# Substitutions in a nanobody designed against a PEP-utilising enzyme mobile domain-containing protein

The target was a PEP-utilising enzyme mobile domain-containing protein from Bacteria candidate phyla.

Target sequence: MQQIKGFAGSQGSVTDIARVLLDINEIGKFEAGNILVTVSTSPQWTPIMRLASAIVTDIGGSLSHAAIVSREFGIPAVVGTKKATKTIKDGQKITVDGSKGIVYLS

Starting nanobody, numbered sequentially: EVQLVESGGGLVQPGGSLRLSCAASGFTSGDNYDAWFRQAPGKEREGVSGIDSEIGFIYYADSVKGRFTISSDNAKNTVYLQMNSLRPEDTAVYYCARIASVGVTGGRPRYGLYWGKGTLVTVSS

Predicted structure:
Amino acid sequence: MQQIKGFAGSQGSVTDIARVLLDINEIGKFEAGNILVTVSTSPQWTPIMRLASAIVTDIGGSLSHAAIVSREFGIPAVVGTKKATKTIKDGQKITVDGSKGIVYLS
Amino acid sequence: EVQLVESGGGLVQPGGSLRLSCAASGFTSGDNYDAWFRQAPGKEREGVSGIDSEIGFIYYADSVKGRFTISSDNAKNTVYLQMNSLRPEDTAVYYCARIASVGVTGGRPRYGLYWGKGTLVTVSS
Repeated sequence: MQQIKGFAGSQGSVTDIARVLLDINEIGKFEAGNILVTVSTSPQWTPIMRLASAIVTDIGGSLSHAAIVSREFGIPAVVGTKKATKTIKDGQKITVDGSKGIVYLS
Repeated sequence: EVQLVESGGGLVQPGGSLRLSCAASGFTSGDNYDAWFRQAPGKEREGVSGIDSEIGFIYYADSVKGRFTISSDNAKNTVYLQMNSLRPEDTAVYYCARIASVGVTGGRPRYGLYWGKGTLVTVSS
């Protein structure tokens, strides 16, 4: 099973469809419950994060916007993966283990 | 029950202006993010602008910055897109979208994404 390591941003584990969004204007392909995979998040991303079941980012640590907001929303997050957006394919089913800081690819 | 209705589309010459409106009804929460998207023939739908008036956030796509302005009138539950200096490449069906609370599960708000049916904007000589 292929995996991507990062930092534990927010505890929990979820398996669902990943949507890789590099720009906020790509929200049209996102459905409620999808896993958001992006480079980083900022306040402009908060609306999409409300729809997400989990968050995965390339950059950031435990005090990043992605980690802090994910903890507030009670959803799992793995941050600082460096390469999630280039490794995970849009539409791929993945498991985000925010407690271990690991993303498992199917 | 919940509904987003766009209006204000039409035919306009290059360099002209149009103002789009998105009237929302049936939503029970004031915690909304509203956005405009567009889809040209044969193209994927793309984001144009968004507004979250509660946190004071506004977003514009690079292709429309300086020409388009998003605003909201919370009393009328309506979001506007003022489109100035229109170009033929702005020709598209414009859709209003809203992210809004749909309920609470386990003490936390759940959110949904809603779309209007679109309004056609044609920019042509």

All structures and changes in binding were predicted computationally, and none was confirmed by measurement.

## CDR2 and CDR3 against the target helices

Design 1 carried I99R/Y111E, which undermined the predicted interaction relative to the starting sequence. In the starting CDR3, I99 lay against target P47 and L51, while Y111 rested on target R50 and hydrogen-bonded to it. The variant could not be placed reliably on the target. Charged side chains may have been poor replacements at these largely nonpolar contacts, and the starting sequence remained the parent.

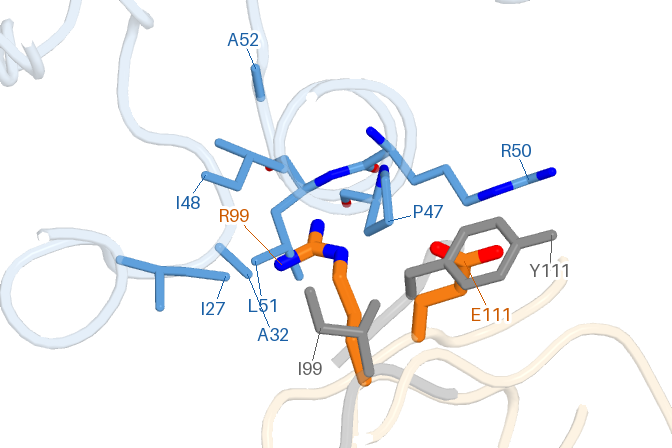
I99R/Y111E laid onto the earlier pose, with old side chains in gray, new ones in orange and target residues, including P47, R50 and L51, in blue. In every panel, a dashed line is a polar contact in that particular model; the text follows the consensus of the predictions, so the two can differ.

For design 2 (F57M/Y59I), predicted affinity improved over the parent sequence. In CDR2, F57 had touched target Q44, and M57 reached both Q44 and P47. Y59 had lain against target I24 and N25, whereas I59 met target Q44 in a shifted pose. The slimmer side chains may have let the loop settle differently, although their effects were not separated. This design became the parent.

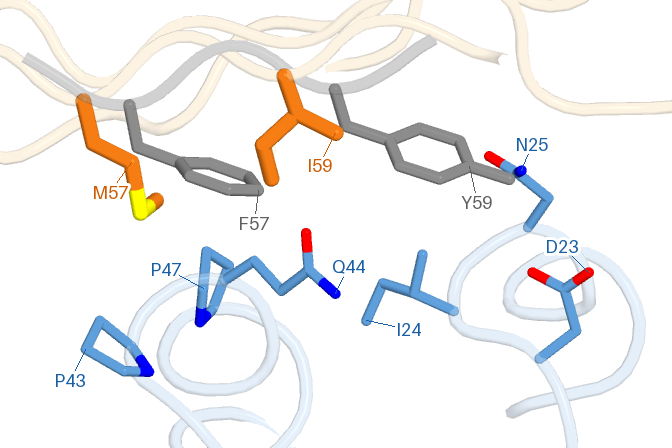
F57M/Y59I beside target I24, N25, Q44 and P47.

Grafting I99V/R108Q onto the parent sequence (design 3) greatly loosened its predicted grip. Binder I99 had contacted target P47 and L51, and binder R108 had touched target G74. No dependable pose emerged for the variant. Valine is one carbon smaller and may have underfilled the hydrophobic site, but the loss of arginine could also have mattered.

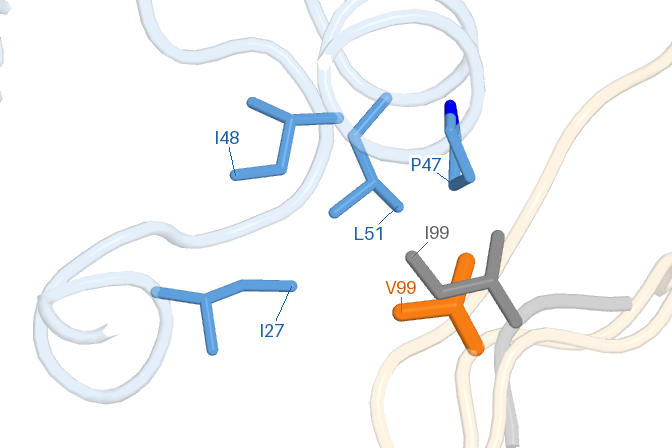
I99V among target I27, P47, I48 and L51.

With M57E/I99S (design 4), the modelled interaction was severely undermined. Both original side chains had offered nonpolar surface to target P47, and their polar replacements left the binding geometry uncertain. A proline ring offers no hydrogen-bonding partner to glutamate or serine, which may explain the decline.

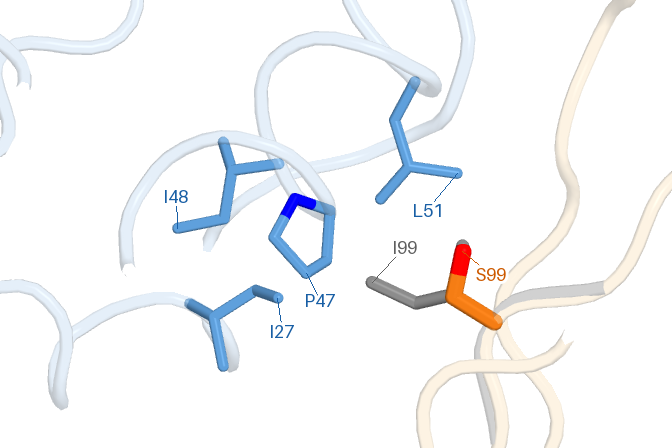
I99S laid onto the earlier pose, near target P47, I48 and L51.

Predicted affinity for design 5 (R108T/G112L) fell far below that of the parent sequence. Binder R108 had met target G74, and binder G112 had only grazed target L51. The variant had no reliable pose. Leucine might have crowded the interface or disfavored a CDR3 conformation open to glycine, but neither substitution was tested alone.

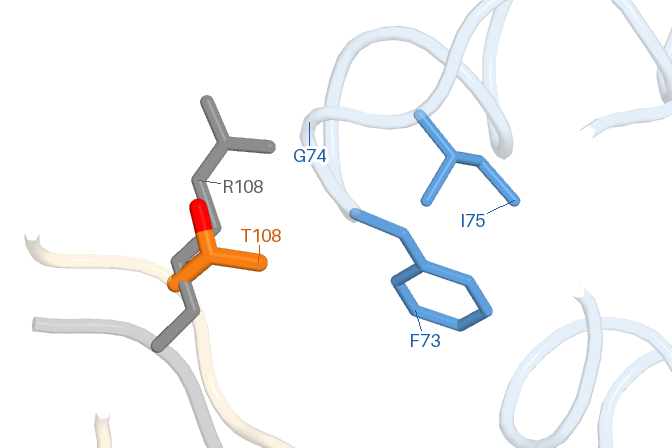
R108T beside target F73, G74 and I75.

## The surface around target P47 and R50

Introducing Y33W into the parent sequence (design 6) loosened its predicted hold. In CDR1, Y33 had rested on target P47, and the larger indole also reached target I27. Elsewhere, binder R108 gained a hydrogen bond to the backbone of target F73, while binder M57 lost target P47. These mixed changes did not clearly explain the decline.

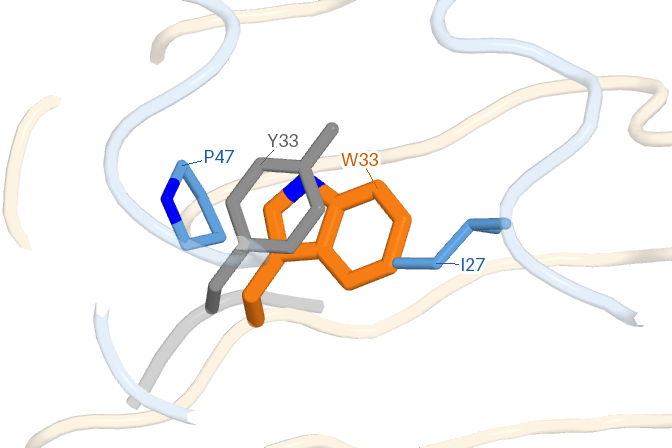
Y33W beside target I27 and P47.

Owing to Y111L (design 7), the predicted interaction was much weaker. Tyrosine had both lain against target R50 and hydrogen-bonded to it, and with leucine the binder could not be confidently positioned. This single substitution suggested that hydrophobicity was insufficient here, since leucine lacks both the hydroxyl and the flat ring that can pair with arginine.

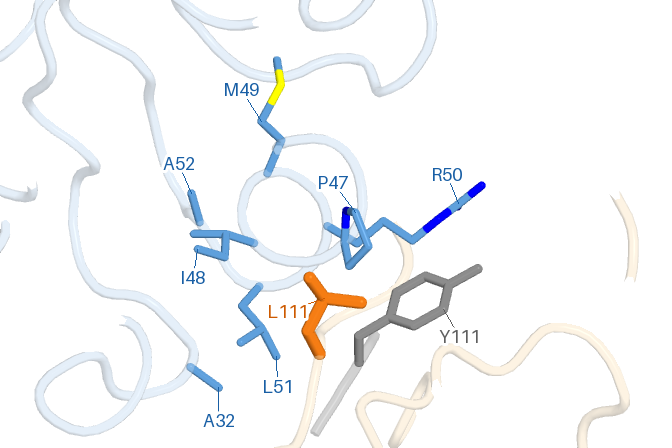
Y111L laid onto the earlier pose, near target P47, R50 and L51.

Design 8 (D52Y/Y111W) showed a large gain in predicted affinity over the parent sequence. In CDR2, D52 had made no consistent contact, whereas Y52 lay against target P47. W111 stayed on target R50 without tyrosine's hydrogen bond. Binder I55 gained target P43 and Q44, while binder M57, I59 and L113 lost their packing against target P47, Q44 and L51, respectively. Aromatic faces suit both proline and arginine, so either substitution could have contributed. Both were carried forward.

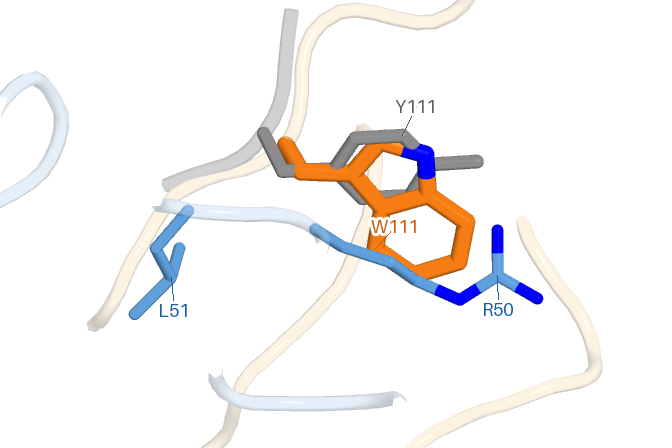
Y111W beside target R50 and L51.

Adding Y52G/L113I to the new parent sequence (design 9) weakened its modelled grip. Glycine gave up the contact with target P47, and binder I55 lost target P43 and Q44, although binder M57 and I59 regained their earlier contacts. Position 113 only brushed the target with either side chain, making the missing ring the likelier, though unproven, cause.

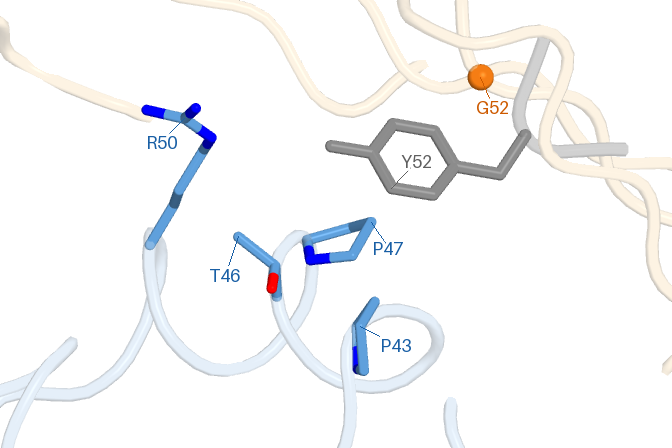
Y52G near target P43, T46, P47 and R50.

W111I (design 10) strongly undermined the predicted interaction. The indole had covered target R50, and no trustworthy pose was found without it. As with leucine, a branched aliphatic side chain appeared unable to stand in for an aromatic face.

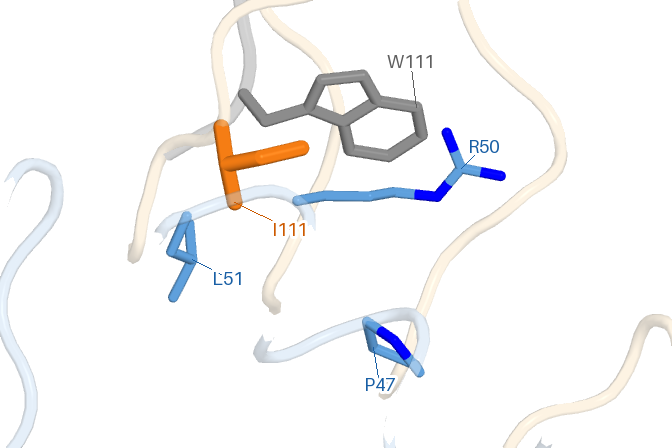
W111I laid onto the earlier pose, near target P47, R50 and L51.

For design 11 (I99L/L113V), computed affinity declined sharply from the parent sequence. Binder I99 had nestled against target P47, I48 and L51, while binder L113 had lightly touched target I27, F30 and L51. The variant's placement was uncertain. Because both substitutions preserved hydrophobicity, side-chain shape probably mattered at one or both positions.

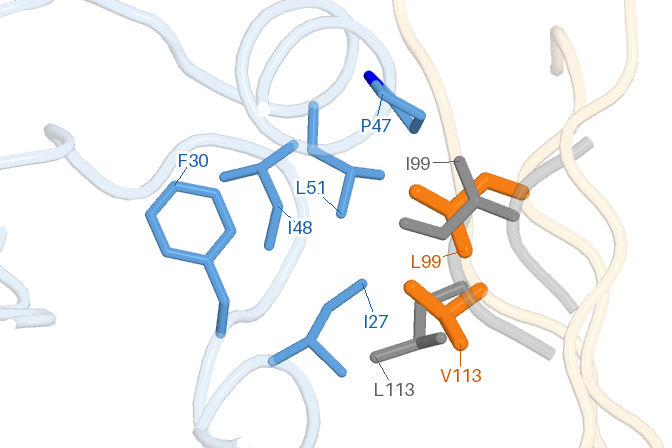
I99L/L113V among target I27, F30, P47, I48 and L51.

Grafting Y33W onto the current parent sequence (design 12) again loosened the predicted grip. By this stage Y33 contacted both target I27 and P47, and tryptophan met the same pair. The contacts did not account for the difference, though the extra bulk had found no additional partner.

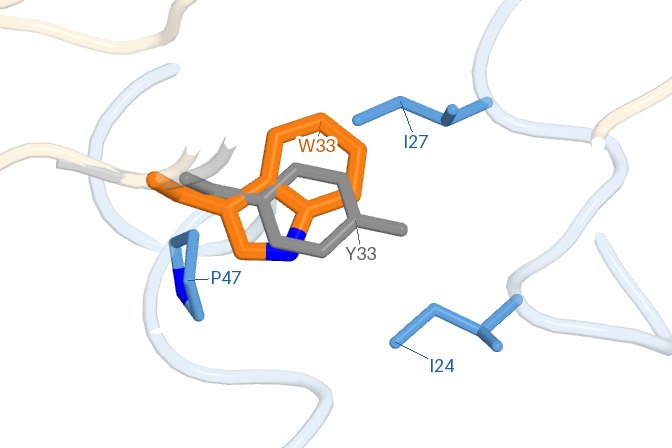
Y33W near target I24, I27 and P47.

As a result of Y52W/I55E (design 13), the modelled interaction was greatly weakened. W52 kept target P47 and added target R50, but E55 made no lasting contact where isoleucine had covered target P43 and Q44. Binder I59 and L113 gained packing, and binder R108 hydrogen-bonded to the backbone of target G74. Exchanging a nonpolar contact for a carboxylate may have outweighed these gains, although a poor fit of W52 was not excluded.

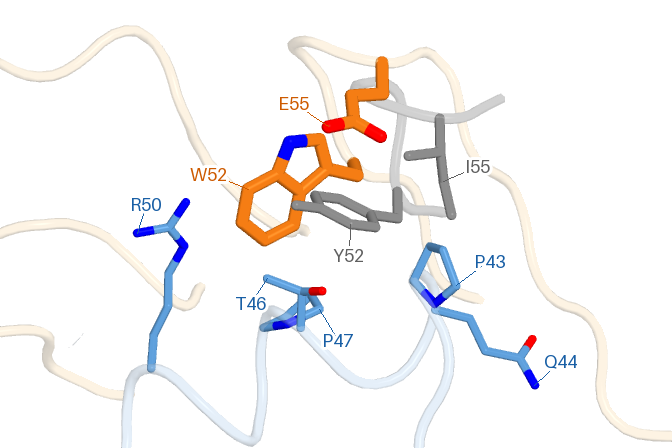
Y52W/I55E beside target P43, Q44, P47 and R50.

The expected affinity of design 14 (Y33N) was far below that of the parent sequence. Asparagine retained target P47 but lost target I27, and the pose shifted. Binder E54 replaced binder D31 in the salt bridge to target R50, binder I55 left target P43 and Q44, and binder L113 gained target L51. Together with the tryptophan results, this suggested that tyrosine's size suited the space between target I27 and P47.

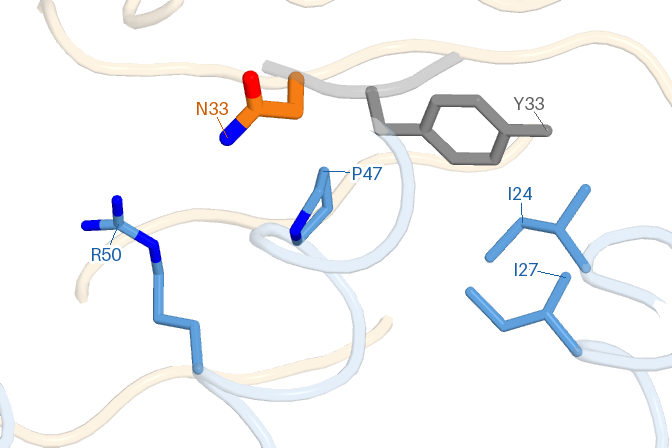
Y33N near target I24, I27, P47 and R50.

Placing Y52L/G112S in the parent sequence (design 15) greatly reduced its predicted hold. Leucine only skimmed target P47, on which tyrosine had rested, and binder I55 again lost target P43 and Q44 as binder M57 reached P43. S112 grazed target A32 as well as L51, remaining marginal like glycine. The ring of Y52 may have helped to seat CDR2, but serine could also have strained CDR3.

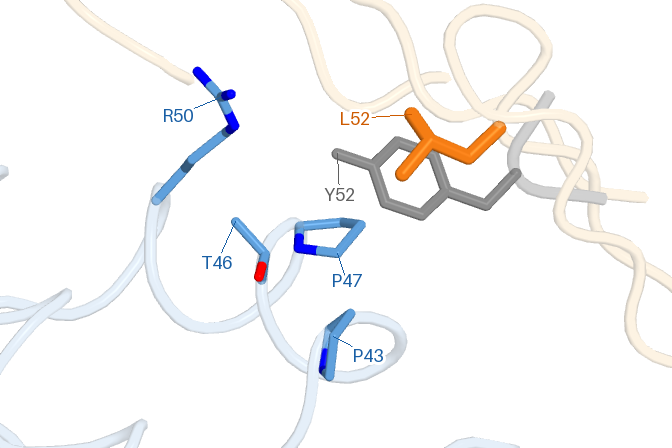
Y52L near target P43, T46, P47 and R50.

With Y52F/W111Y (design 16), the predicted interaction deteriorated markedly. The binder adopted a different pose, in which F52 touched target R50 as well as P47, and residue 111 moved from target R50 to L51. Keeping both positions aromatic was apparently insufficient, although the lost hydroxyl and the smaller ring could not be assessed separately.

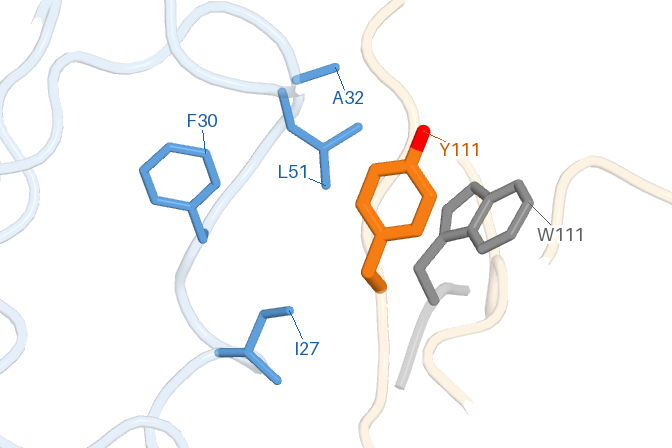
W111Y with the old binder laid onto the new pose, near target I27, F30, A32 and L51.

## The target I24–N25 loop and the R50 contact

For design 17 (M57Y), predicted affinity rose above that of the parent sequence. Methionine had contacted target Q44, whereas tyrosine spanned target Q44 and I24. Binder Y33 also gained target I24, and binder I59 moved from target I24 to N25. The broad, rigid ring plausibly helped by bridging the target's loop and helix. This design became the parent.

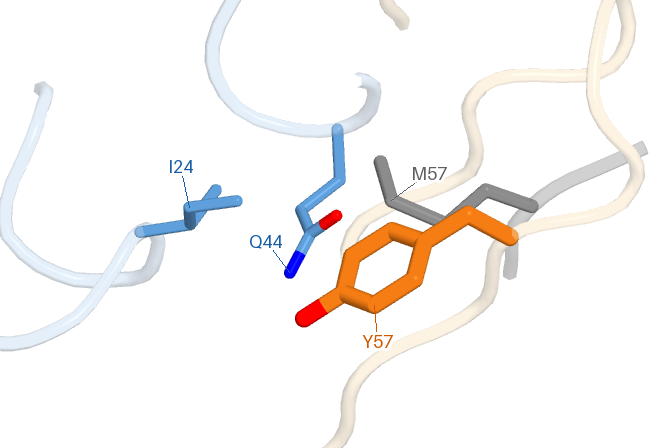
M57Y beside target I24 and Q44.

Grafting W111V onto this parent sequence (design 18) severely loosened its computed grip. Removing the indole from target R50 again left no credible pose. Valine thus followed leucine and isoleucine, consistent with a need for an aromatic surface against this arginine.

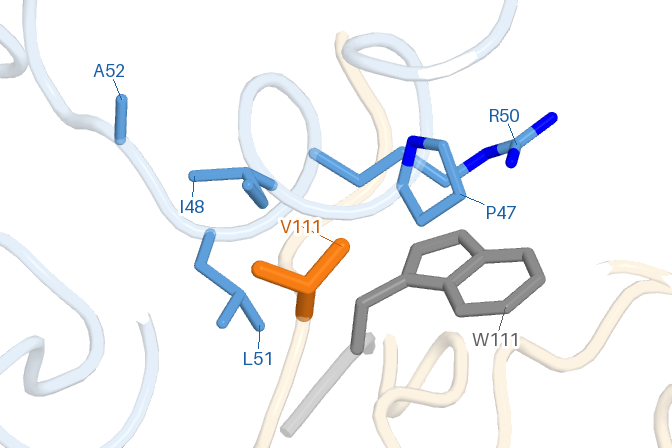
W111V laid onto the earlier pose, near target P47, R50 and L51.

Due to I59Y/W111Y (design 19), the predicted interaction was weaker than in the parent sequence. Where I59 had touched target N25, Y59 contacted target I24 and N25 and hydrogen-bonded to the latter. Y111 remained against target R50. The contacts alone did not explain the decline, although the smaller ring at binder position 111 may have cost more than Y59 supplied.

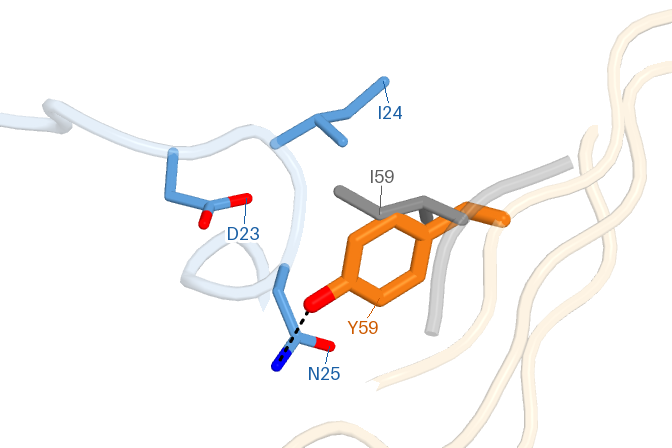
I59Y beside target D23, I24 and N25.

## The interface as a whole

Design 17 was the best overall, carrying D52Y/F57Y/Y59I/Y111W relative to the start. It was predicted to bind far better than the starting nanobody, and its interface was modelled with confidence.

Final sequence: EVQLVESGGGLVQPGGSLRLSCAASGFTSGDNYDAWFRQAPGKEREGVSGIYSEIGYIIYADSVKGRFTISSDNAKNTVYLQMNSLRPEDTAVYYCARIASVGVTGGRPRWGLYWGKGTLVTVSS

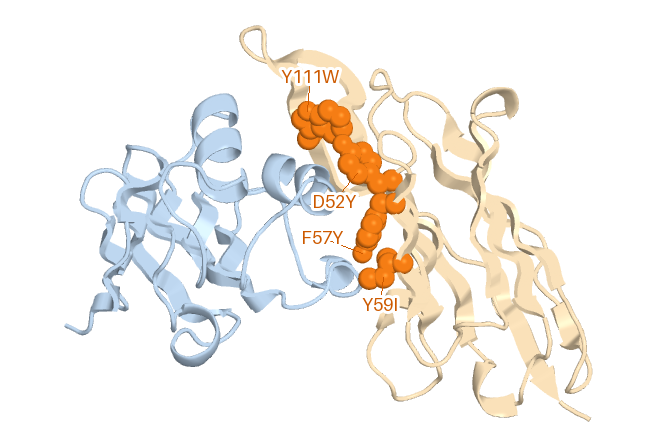
The final complex, with the target in pale blue, the binder in pale orange and side chains that differ from the start as orange spheres.

The predictions favored a binder that surrounded target P47 with aromatic and hydrophobic side chains: tyrosines at positions 33 and 52, and isoleucine at 99, which also met target I48 and L51. Target R50 was best served by an aromatic residue at binder position 111, tryptophan in the best design, alongside a salt bridge from binder D31. In CDR2, the favored arrangement placed I55 on target P43 and Q44, Y57 across target I24 and Q44, and I59 on target N25. Binder F37, L113 and W115 covered the patch at target I27 and G28, and binder R108 hydrogen-bonded to the backbone of target F73.

The predictions disfavored aliphatic residues at binder position 111 and either tryptophan or asparagine at 33. They also argued against replacing binder Y52, I55, I99, R108, G112 or L113, and against putting charges at nonpolar contacts, although that evidence came only from paired substitutions. Side chains that matched the shape of their site appeared to count for more than added bulk or additional contacts alone.